The target was a PAAR motif-containing protein from Andreprevotia lacus DSM 23236.

Target sequence: MGARHIACVGDLTTTGGVVLPHGANTTLLFGRRTAIIGGMATCLACKGVGTIAKSGGARRLIGDGKEVALHDDIVQCACPSPPKVIAGQHDSSYTDQA

Starting minibinder sequence: DQQAMAAVLEANFELMMRAMEKMGAESPEFYEEFMEVLMNAAERILPGKKRRKFRKLFRSYRRRFKKSKKYKEFMRLFRRFHEEIRKAARQ

Folding the sequences together gives this model.
Amino acid sequence: MGARHIACVGDLTTTGGVVLPHGANTTLLFGRRTAIIGGMATCLACKGVGTIAKSGGARRLIGDGKEVALHDDIVQCACPSPPKVIAGQHDSSYTDQA
Amino acid sequence: DQQAMAAVLEANFELMMRAMEKMGAESPEFYEEFMEVLMNAAERILPGKKRRKFRKLFRSYRRRFKKSKKYKEFMRLFRRFHEEIRKAARQ
Repeated sequence: MGARHIACVGDLTTTGGVVLPHGANTTLLFGRRTAIIGGMATCLACKGVGTIAKSGGARRLIGDGKEVALHDDIVQCACPSPPKVIAGQHDSSYTDQA
Repeated sequence: DQQAMAAVLEANFELMMRAMEKMGAESPEFYEEFMEVLMNAAERILPGKKRRKFRKLFRSYRRRFKKSKKYKEFMRLFRRFHEEIRKAARQ
């Protein structure tokens, strides 16, 4: 039950969607903005835009007052089974449980 | 195939446009982040030769996007860029 990779703006989702910019001044990882809980992602399955929510543990790194999203966090959209965020970078992780 | 990949790119483009309208983006840095997201998606979806053509088109529009100071001006250019992508995808 280790750390999960930190998600970034531009990462894909399991339904072919993309994590969208959020406007907050969060940390950059390899030139890309970290993703946030409450940020948006597109979903090609339901053809809509959803909101990124926590999956797994609730503990998060905080950037610019926002909680950072992790690999396998979900996209709350119209899909009956929520899509998951796929972290594209594999060098930075965070342990979401105490 | 090429048609399916172009449809995926176009669908994400449409959804990105809706998201930007909802967010009310007014910062040049925010506009640049959307363009970078679009470029990254295109690089993951398009095959080699089309990826290079898209990158070339993207560079020509990126300079104009960087000069945009107002939301309406940015959205106008973004819509024009989207239409060029749709035309390229149909070919």

Every structure and binding outcome described here was predicted by computation, and none was measured.

## Variant 1: L15D and R44M

The starting design served as the first parent, the best binder so far, and received the swaps L15D and R44M. In helix 1, L15 had rested against target T42, K47 and G48. In helix 2, R44 had hydrogen-bonded to the backbone of target G10 and touched L12, close to the like-charged R32. The calculation strongly disfavored the variant, which could not be placed reliably on the target. Burying a charge at position 15 was probably costly, and methionine could not supply the arginine's hydrogen bond, but the two effects were not separated.

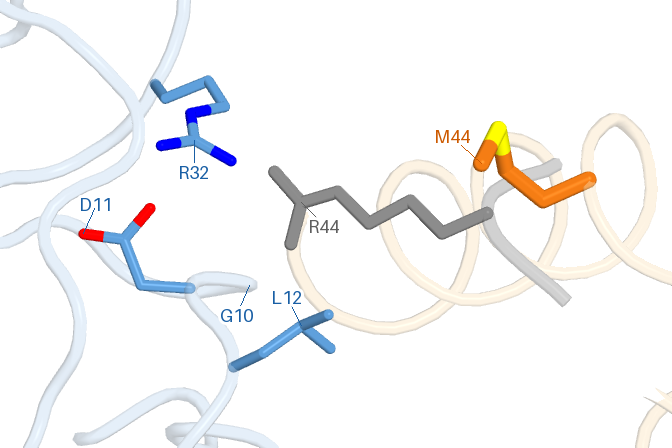
R44M is laid onto the parent's pose near target G10, D11, L12 and R32, with the old side chain gray, the new one orange and target residues blue. Throughout, dashed lines are the polar contacts of just the one model drawn; a bond that most other predictions lack is treated as absent in the text.

## Variant 2: R18D and F34V

R18D replaced a helix 1 arginine that hydrogen-bonded to the backbone of target K47, and F34V shortened a helix 2 side chain lying against target P21. This variant was predicted to bind worse. D18 made no lasting contact, while V34 still reached P21. The lost hydrogen bond or the smaller nonpolar surface could have been responsible.

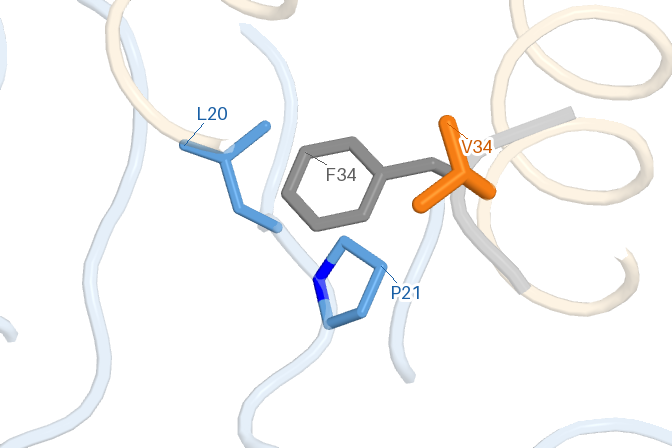
F34V is shown with target L20 and P21.

## Variant 3: M20I and F30Y

Binder M20 had no persistent target contact, whereas F30, in helix 2, lay against target P21 and G23. With M20I and F30Y, the design ranked about level with the parent, which was retained. I20 stayed out of the interface. Y30 kept the ring's contacts and added target H22, although binder R44 lost touch with L12. Tyrosine appeared to be an acceptable substitute.

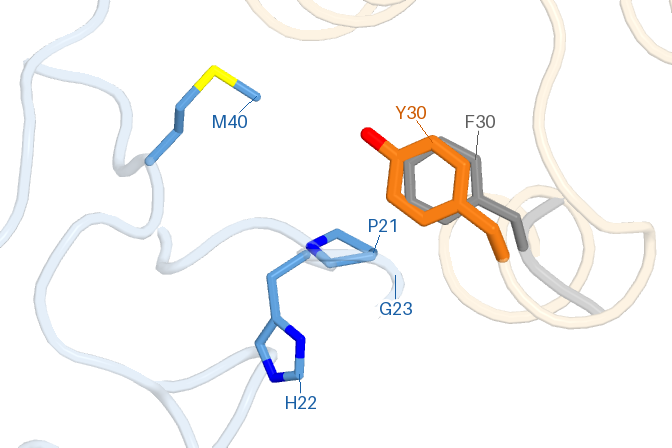
F30Y is shown with target P21, H22, G23 and M40.

## Variant 4: M16Y and F30V

M16Y altered the helix 1 methionine that met target L20, and F30V removed the ring beside target P21 and G23. The pair was expected to reduce affinity. Y16 still met L20, but V30 only grazed G23, and binder R44 no longer touched L12. Valine was probably too short to cover this loop, though the tyrosine may also have contributed.

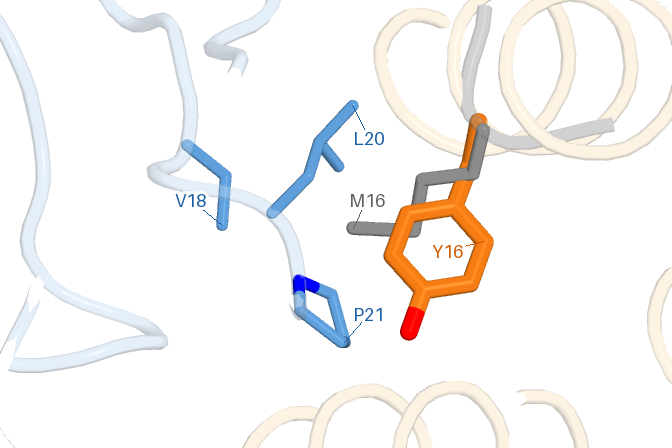
M16Y is shown with target V18, L20 and P21.

## Variant 5: R18A and V37E

R18A removed the hydrogen bond donor facing the backbone of target K47, while V37E changed a helix 2 residue nestled against target G10 and P21. The variant ranked worse, and its binding mode was uncertain. A carboxylate would plausibly be ill suited to the largely nonpolar site of V37, although the arginine was lost at the same time.

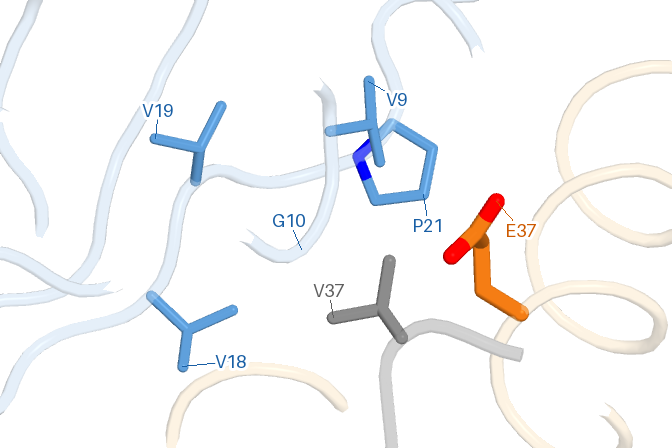
V37E is shown with target V9, G10, V18, V19 and P21.

## Variant 6: K22E and R44Q

K22E reversed a helix 1 charge with no regular target partner, and R44Q replaced the arginine that engaged target G10 and L12 near R32. Predicted binding was essentially unchanged, and the parent stayed. E22 remained out of contact, and Q44 merely brushed G10 and L12. Either the arginine's hydrogen bond mattered little, or relief of repulsion from R32 offset its loss.

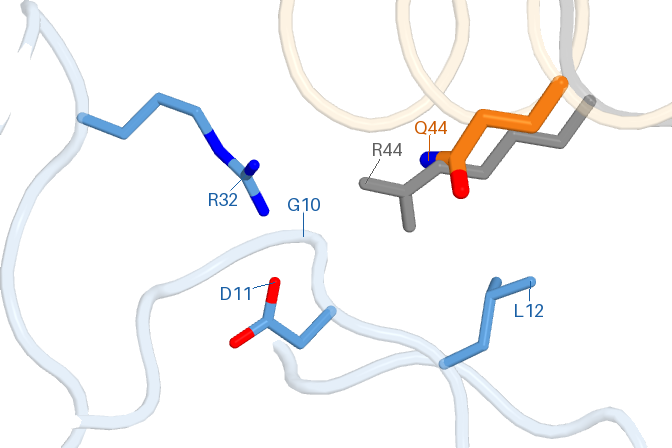
R44Q is shown with target G10, D11, L12 and R32.

## Variant 7: K22R and F34R

K22R kept the charge at a position outside the interface, and F34R introduced one where phenylalanine had covered target P21. These swaps were predicted to destabilize the complex severely, and no dependable arrangement emerged. F34R was the likelier cause, since it put a strongly hydrated group against a nonpolar proline ring.

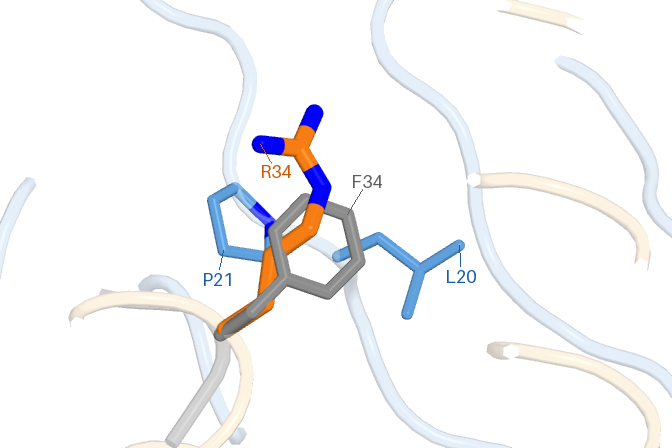
F34R is shown with target L20 and P21.

## Variant 8: M23L and E33M

M23L changed the helix 1 residue touching target M40, and E33M changed a helix 2 residue alongside target P21. The calculation disfavored this combination and left its position on the target in doubt. Branched leucine may have fitted less well than flexible methionine, or the glutamate's charge may have been useful, but no contacts were available to decide.

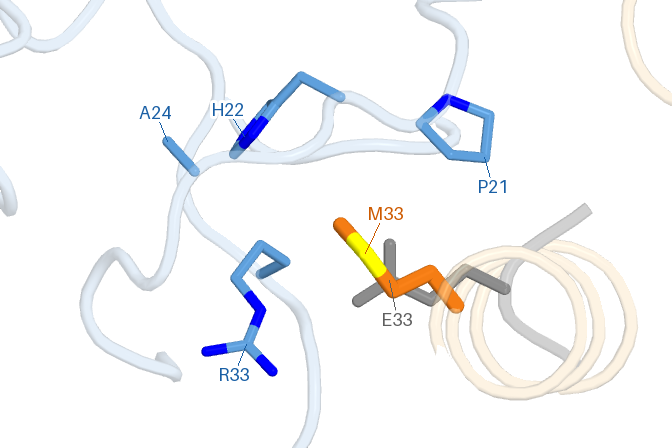
E33M is shown with target P21, H22, A24 and R33.

## Variant 9: M16H and A19V

M16H and A19V lay a turn apart in helix 1, where M16 contacted target L20 and A19 lightly touched target L20, M40 and V49. Far worse binding was predicted, without a trustworthy model of the complex. Histidine may have been too polar or rigid for this hydrophobic patch, and valine may have crowded it.

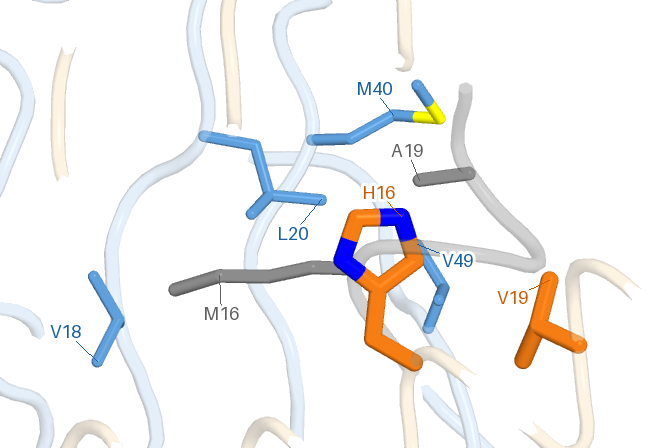
M16H and A19V are shown with target V18, L20, M40 and V49.

## Variant 10: A11Q and N40M

A11Q lengthened a helix 1 residue beside target L44, and N40M replaced a helix 2 asparagine that only skimmed target R32. Together they were expected to enhance affinity, and the variant became the parent. Q11 kept the L44 contact, binder M40 settled against R32, and binder F34 additionally reached target L20. Methionine may have covered the aliphatic part of R32 better than asparagine, although neither swap was tested alone.

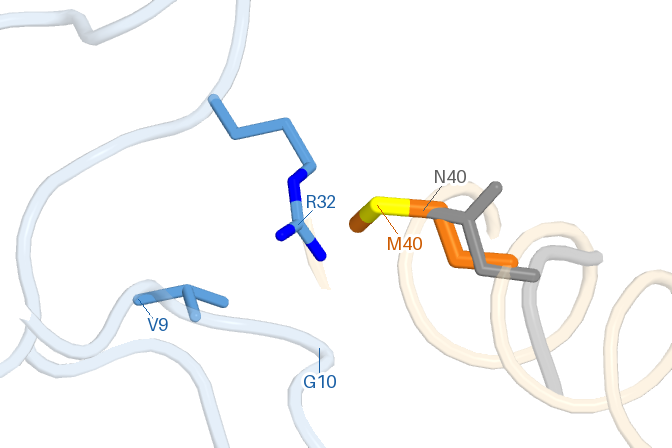
N40M is shown with target V9, G10 and R32.

## Variant 11: F34V and M40K

In the new parent, F34 touched target L20 and P21, and binder M40 touched target R32. The swaps F34V and M40K produced a design that ranked worse. V34 retained only P21, and K40 had no stable partner, perhaps because R32 repelled it. Binder R18 and R44 also lost their backbone hydrogen bonds, and R44 lost a salt bridge to target D11. Both variants containing V34 had now fallen behind, suggesting that the larger ring was useful.

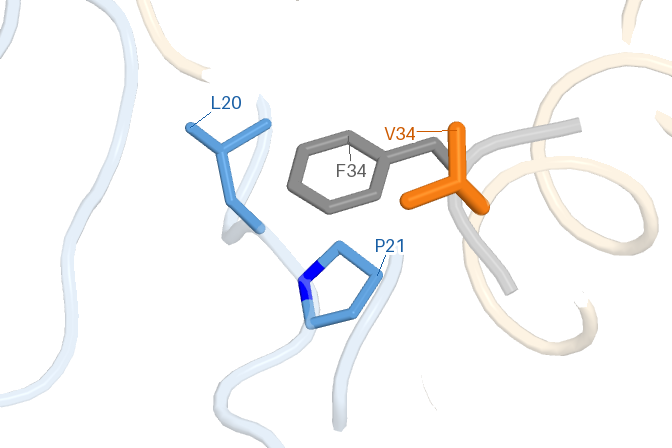
F34V is shown beside target L20 and P21.

## Variant 12: N12L and L15Y

N12L replaced a helix 1 asparagine that hydrogen-bonded to target T42 and the G16 backbone while touching L44. L15Y enlarged its neighbor against target T42, K47 and G48. A large loss of affinity was predicted, and the binder found no well-defined position. Leucine could not form the asparagine's hydrogen bonds, and tyrosine may have been too bulky at position 15.

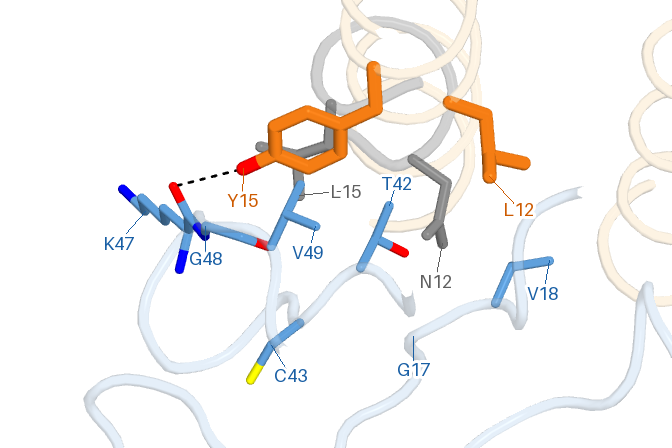
L15Y and N12L are shown with target G17, V18, T42, C43, K47, G48 and V49.

## Variant 13: F30Y and E43M

F30Y was tried again, now with E43M, also in helix 2. In this parent F30 already touched target P21, H22 and G23, while E43 had no consistent contact. The calculation favored the variant, and both swaps were carried forward in the new parent.

Y30 touched the same residues, and M43 remained unengaged. Elsewhere, binder E33 gained a salt bridge to target R33, and target V18 gained contact with binder V37 but lost it with M16. Binder R44 lost both its D11 salt bridge and its proximity to R32. A small shift of helix 2 may have helped, but the contacts gave no clear explanation, and F30Y had brought no gain in variant 3.

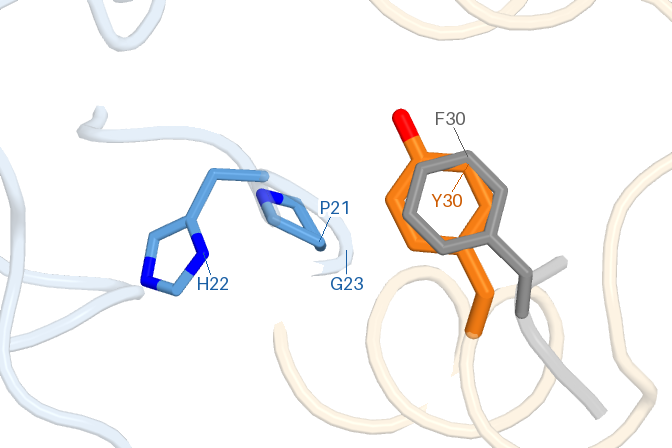
F30Y is shown with target P21, H22 and G23.

## Variant 14: M16I and R80E

M16I introduced branching at the residue facing target L20, and R80E reversed a helix 4 charge outside the interface. The variant ranked far worse. I16 still touched L20 and E80 made no lasting contact, but binder N12 lost contact with target V18. Isoleucine may have disturbed the seating of helix 1, though so small a contact change hardly explained the size of the drop.

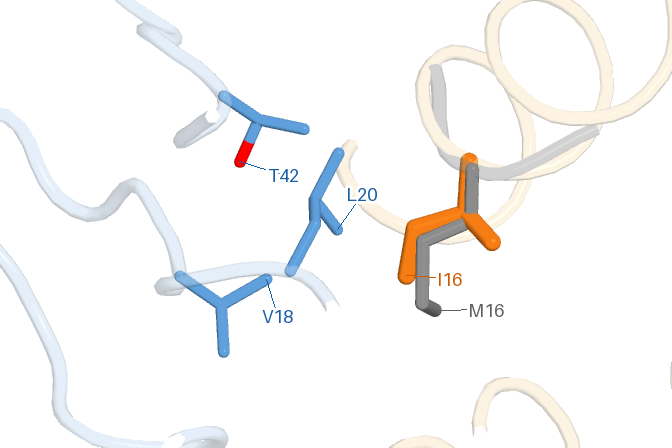
M16I is shown with target V18, L20 and T42.

## Variant 15: M23E and F81Y

M23E placed a charge where the binder had met target M40, and F81Y altered a helix 4 residue with no sustained target contact. The complex was predicted to be much less stable. E23 made only glancing contact with target M40, Y81 stayed clear, and binder R44 again approached target R32. Loss of the nonpolar methionine pairing was a plausible cause, although an effect of Y81 on the binder's fold could not be excluded.

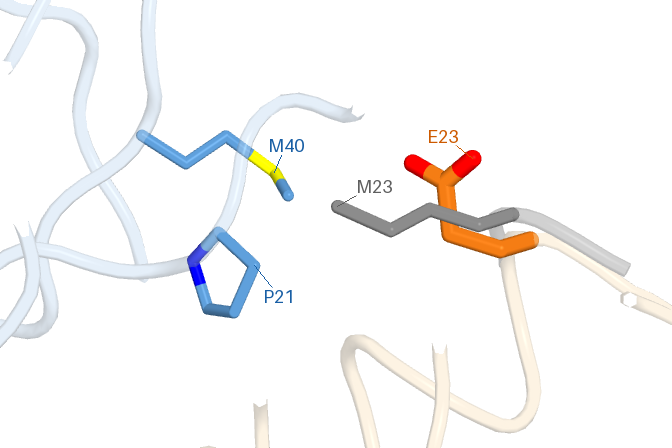
M23E is shown with target P21 and M40.

## Variant 16: V8A and R18Q

V8A trimmed a helix 1 residue resting on target L44, and R18Q replaced an arginine that by now only grazed target K47. The calculation showed no clear preference, so the parent was kept. A8 touched L44 faintly, and Q18 had no regular partner. Both positions appeared to contribute little in this parent.

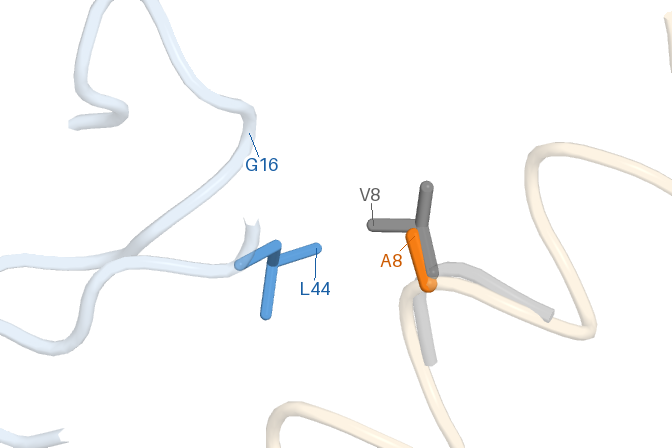
V8A is shown with target G16 and L44.

## Variant 17: L15W and R18Q

R18Q was next paired with L15W, at the leucine seated against target T42, K47 and G48. This variant was predicted to bind far worse and could not be modelled convincingly in place. Because R18Q had been tolerated in variant 16, tryptophan was the probable cause. Together with the aspartate and tyrosine variants, this suggested a site suited to a medium-sized aliphatic side chain.

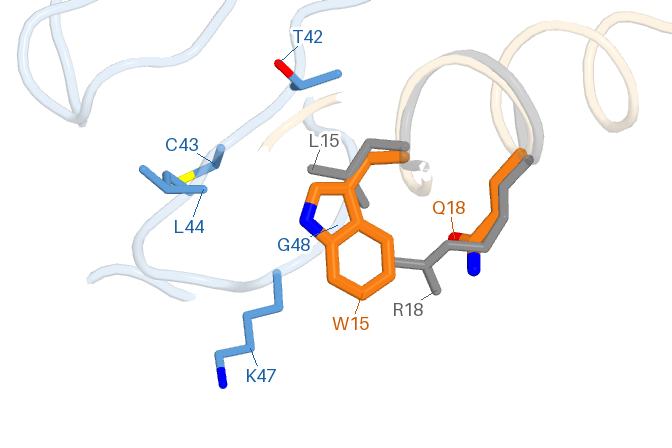
L15W and R18Q are shown with target T42, C43, L44, K47 and G48.

## Variant 18: M16W and A19P

M16W enlarged the residue against target L20, and A19P replaced the alanine that skimmed target L20 and V49. The pair was heavily disfavored by the calculation. W16 nevertheless touched target V18 and L20, and P19 touched target L20, M40 and V49. Contacts shifted elsewhere: binder M5 reached L12, V8 moved from L44 to G16, L15 lost G48, V37 lost V18, and R44 neared R32. Proline, which lacks a backbone amide hydrogen, may have distorted helix 1, or tryptophan may have displaced it.

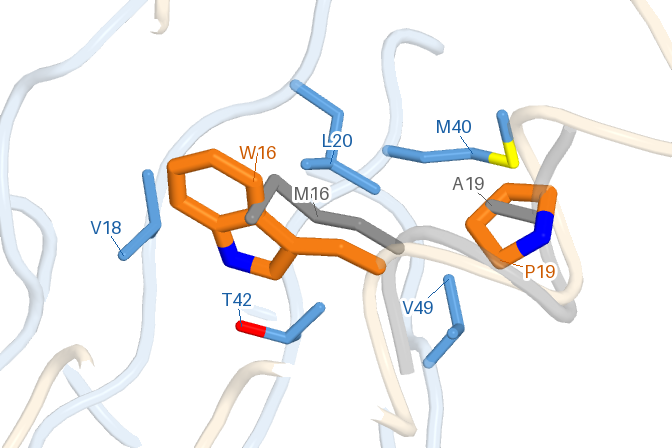
A19P and M16W are shown with target V18, L20, M40, T42 and V49.

## Variant 19: N12V and R18W

N12V removed the amide that hydrogen-bonded to target G16 and T42 between V18 and L44, while R18W replaced the arginine that lightly touched target K47. The swaps were expected to reduce affinity sharply, and no reliable binding mode was found. As with N12L, a nonpolar residue at position 12 may have left the target's polar groups unsatisfied, although each variant carried a second, bulky swap.

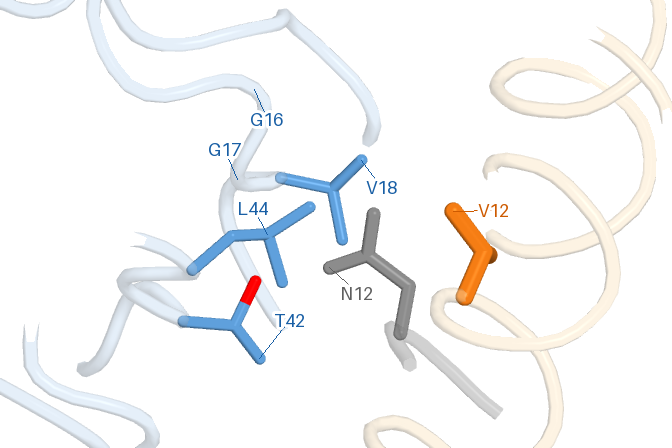
N12V is laid onto the parent's pose near target G16, G17, V18, T42 and L44.

## The resulting design and the target's preferences

Variant 13 was the best design overall, carrying A11Q, F30Y, N40M and E43M. It was predicted to bind far better than the starting design, with a confidently modelled interface.

Final sequence: DQQAMAAVLEQNFELMMRAMEKMGAESPEYYEEFMEVLMMAAMRILPGKKRRKFRKLFRSYRRRFKKSKKYKEFMRLFRRFHEEIRKAARQ

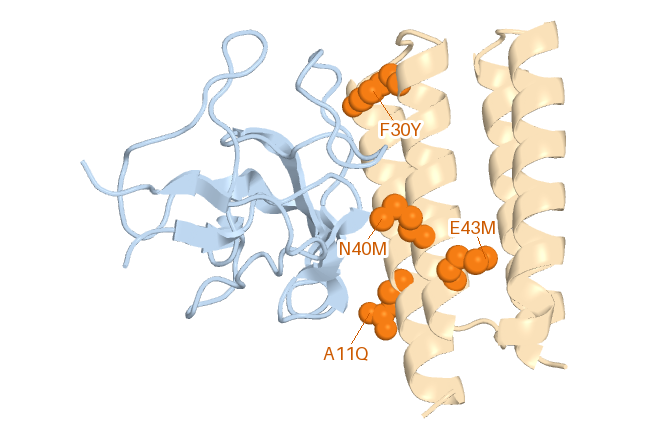
The whole final complex is shown with the target pale blue, the binder pale orange and the side chains that differ from the start as orange spheres.

Because swaps came in pairs, preferences at single positions remained inferences. In helix 1, the predictions favored a small hydrogen-bonding amide at N12, facing target G16 and T42, and a medium aliphatic residue at L15, against target T42, K47 and G48. They also favored flexible methionines at positions 16 and 23, against target L20 and M40 respectively, with a small alanine at 19. Glutamine suited position 11, beside target L44.

In helix 2, the predictions favored aromatic rings at 30 and 34 and nonpolar V37 around target P21, with E33 available to pair with target R33. Methionine at binder position 40, against target G10 and R32, arrived with one gain, and methionine at 43, outside the interface, with the other. Positions 8, 18, 20, 22 and 44 tolerated some change.

The calculations argued against introducing charge at 15, 23, 34, 37 or 40, bulky rings at 15 or 16, branching at 16, or valine in place of the aromatic residues. Variants with a nonpolar residue at 12, or with valine or proline at 19, were likewise disfavored.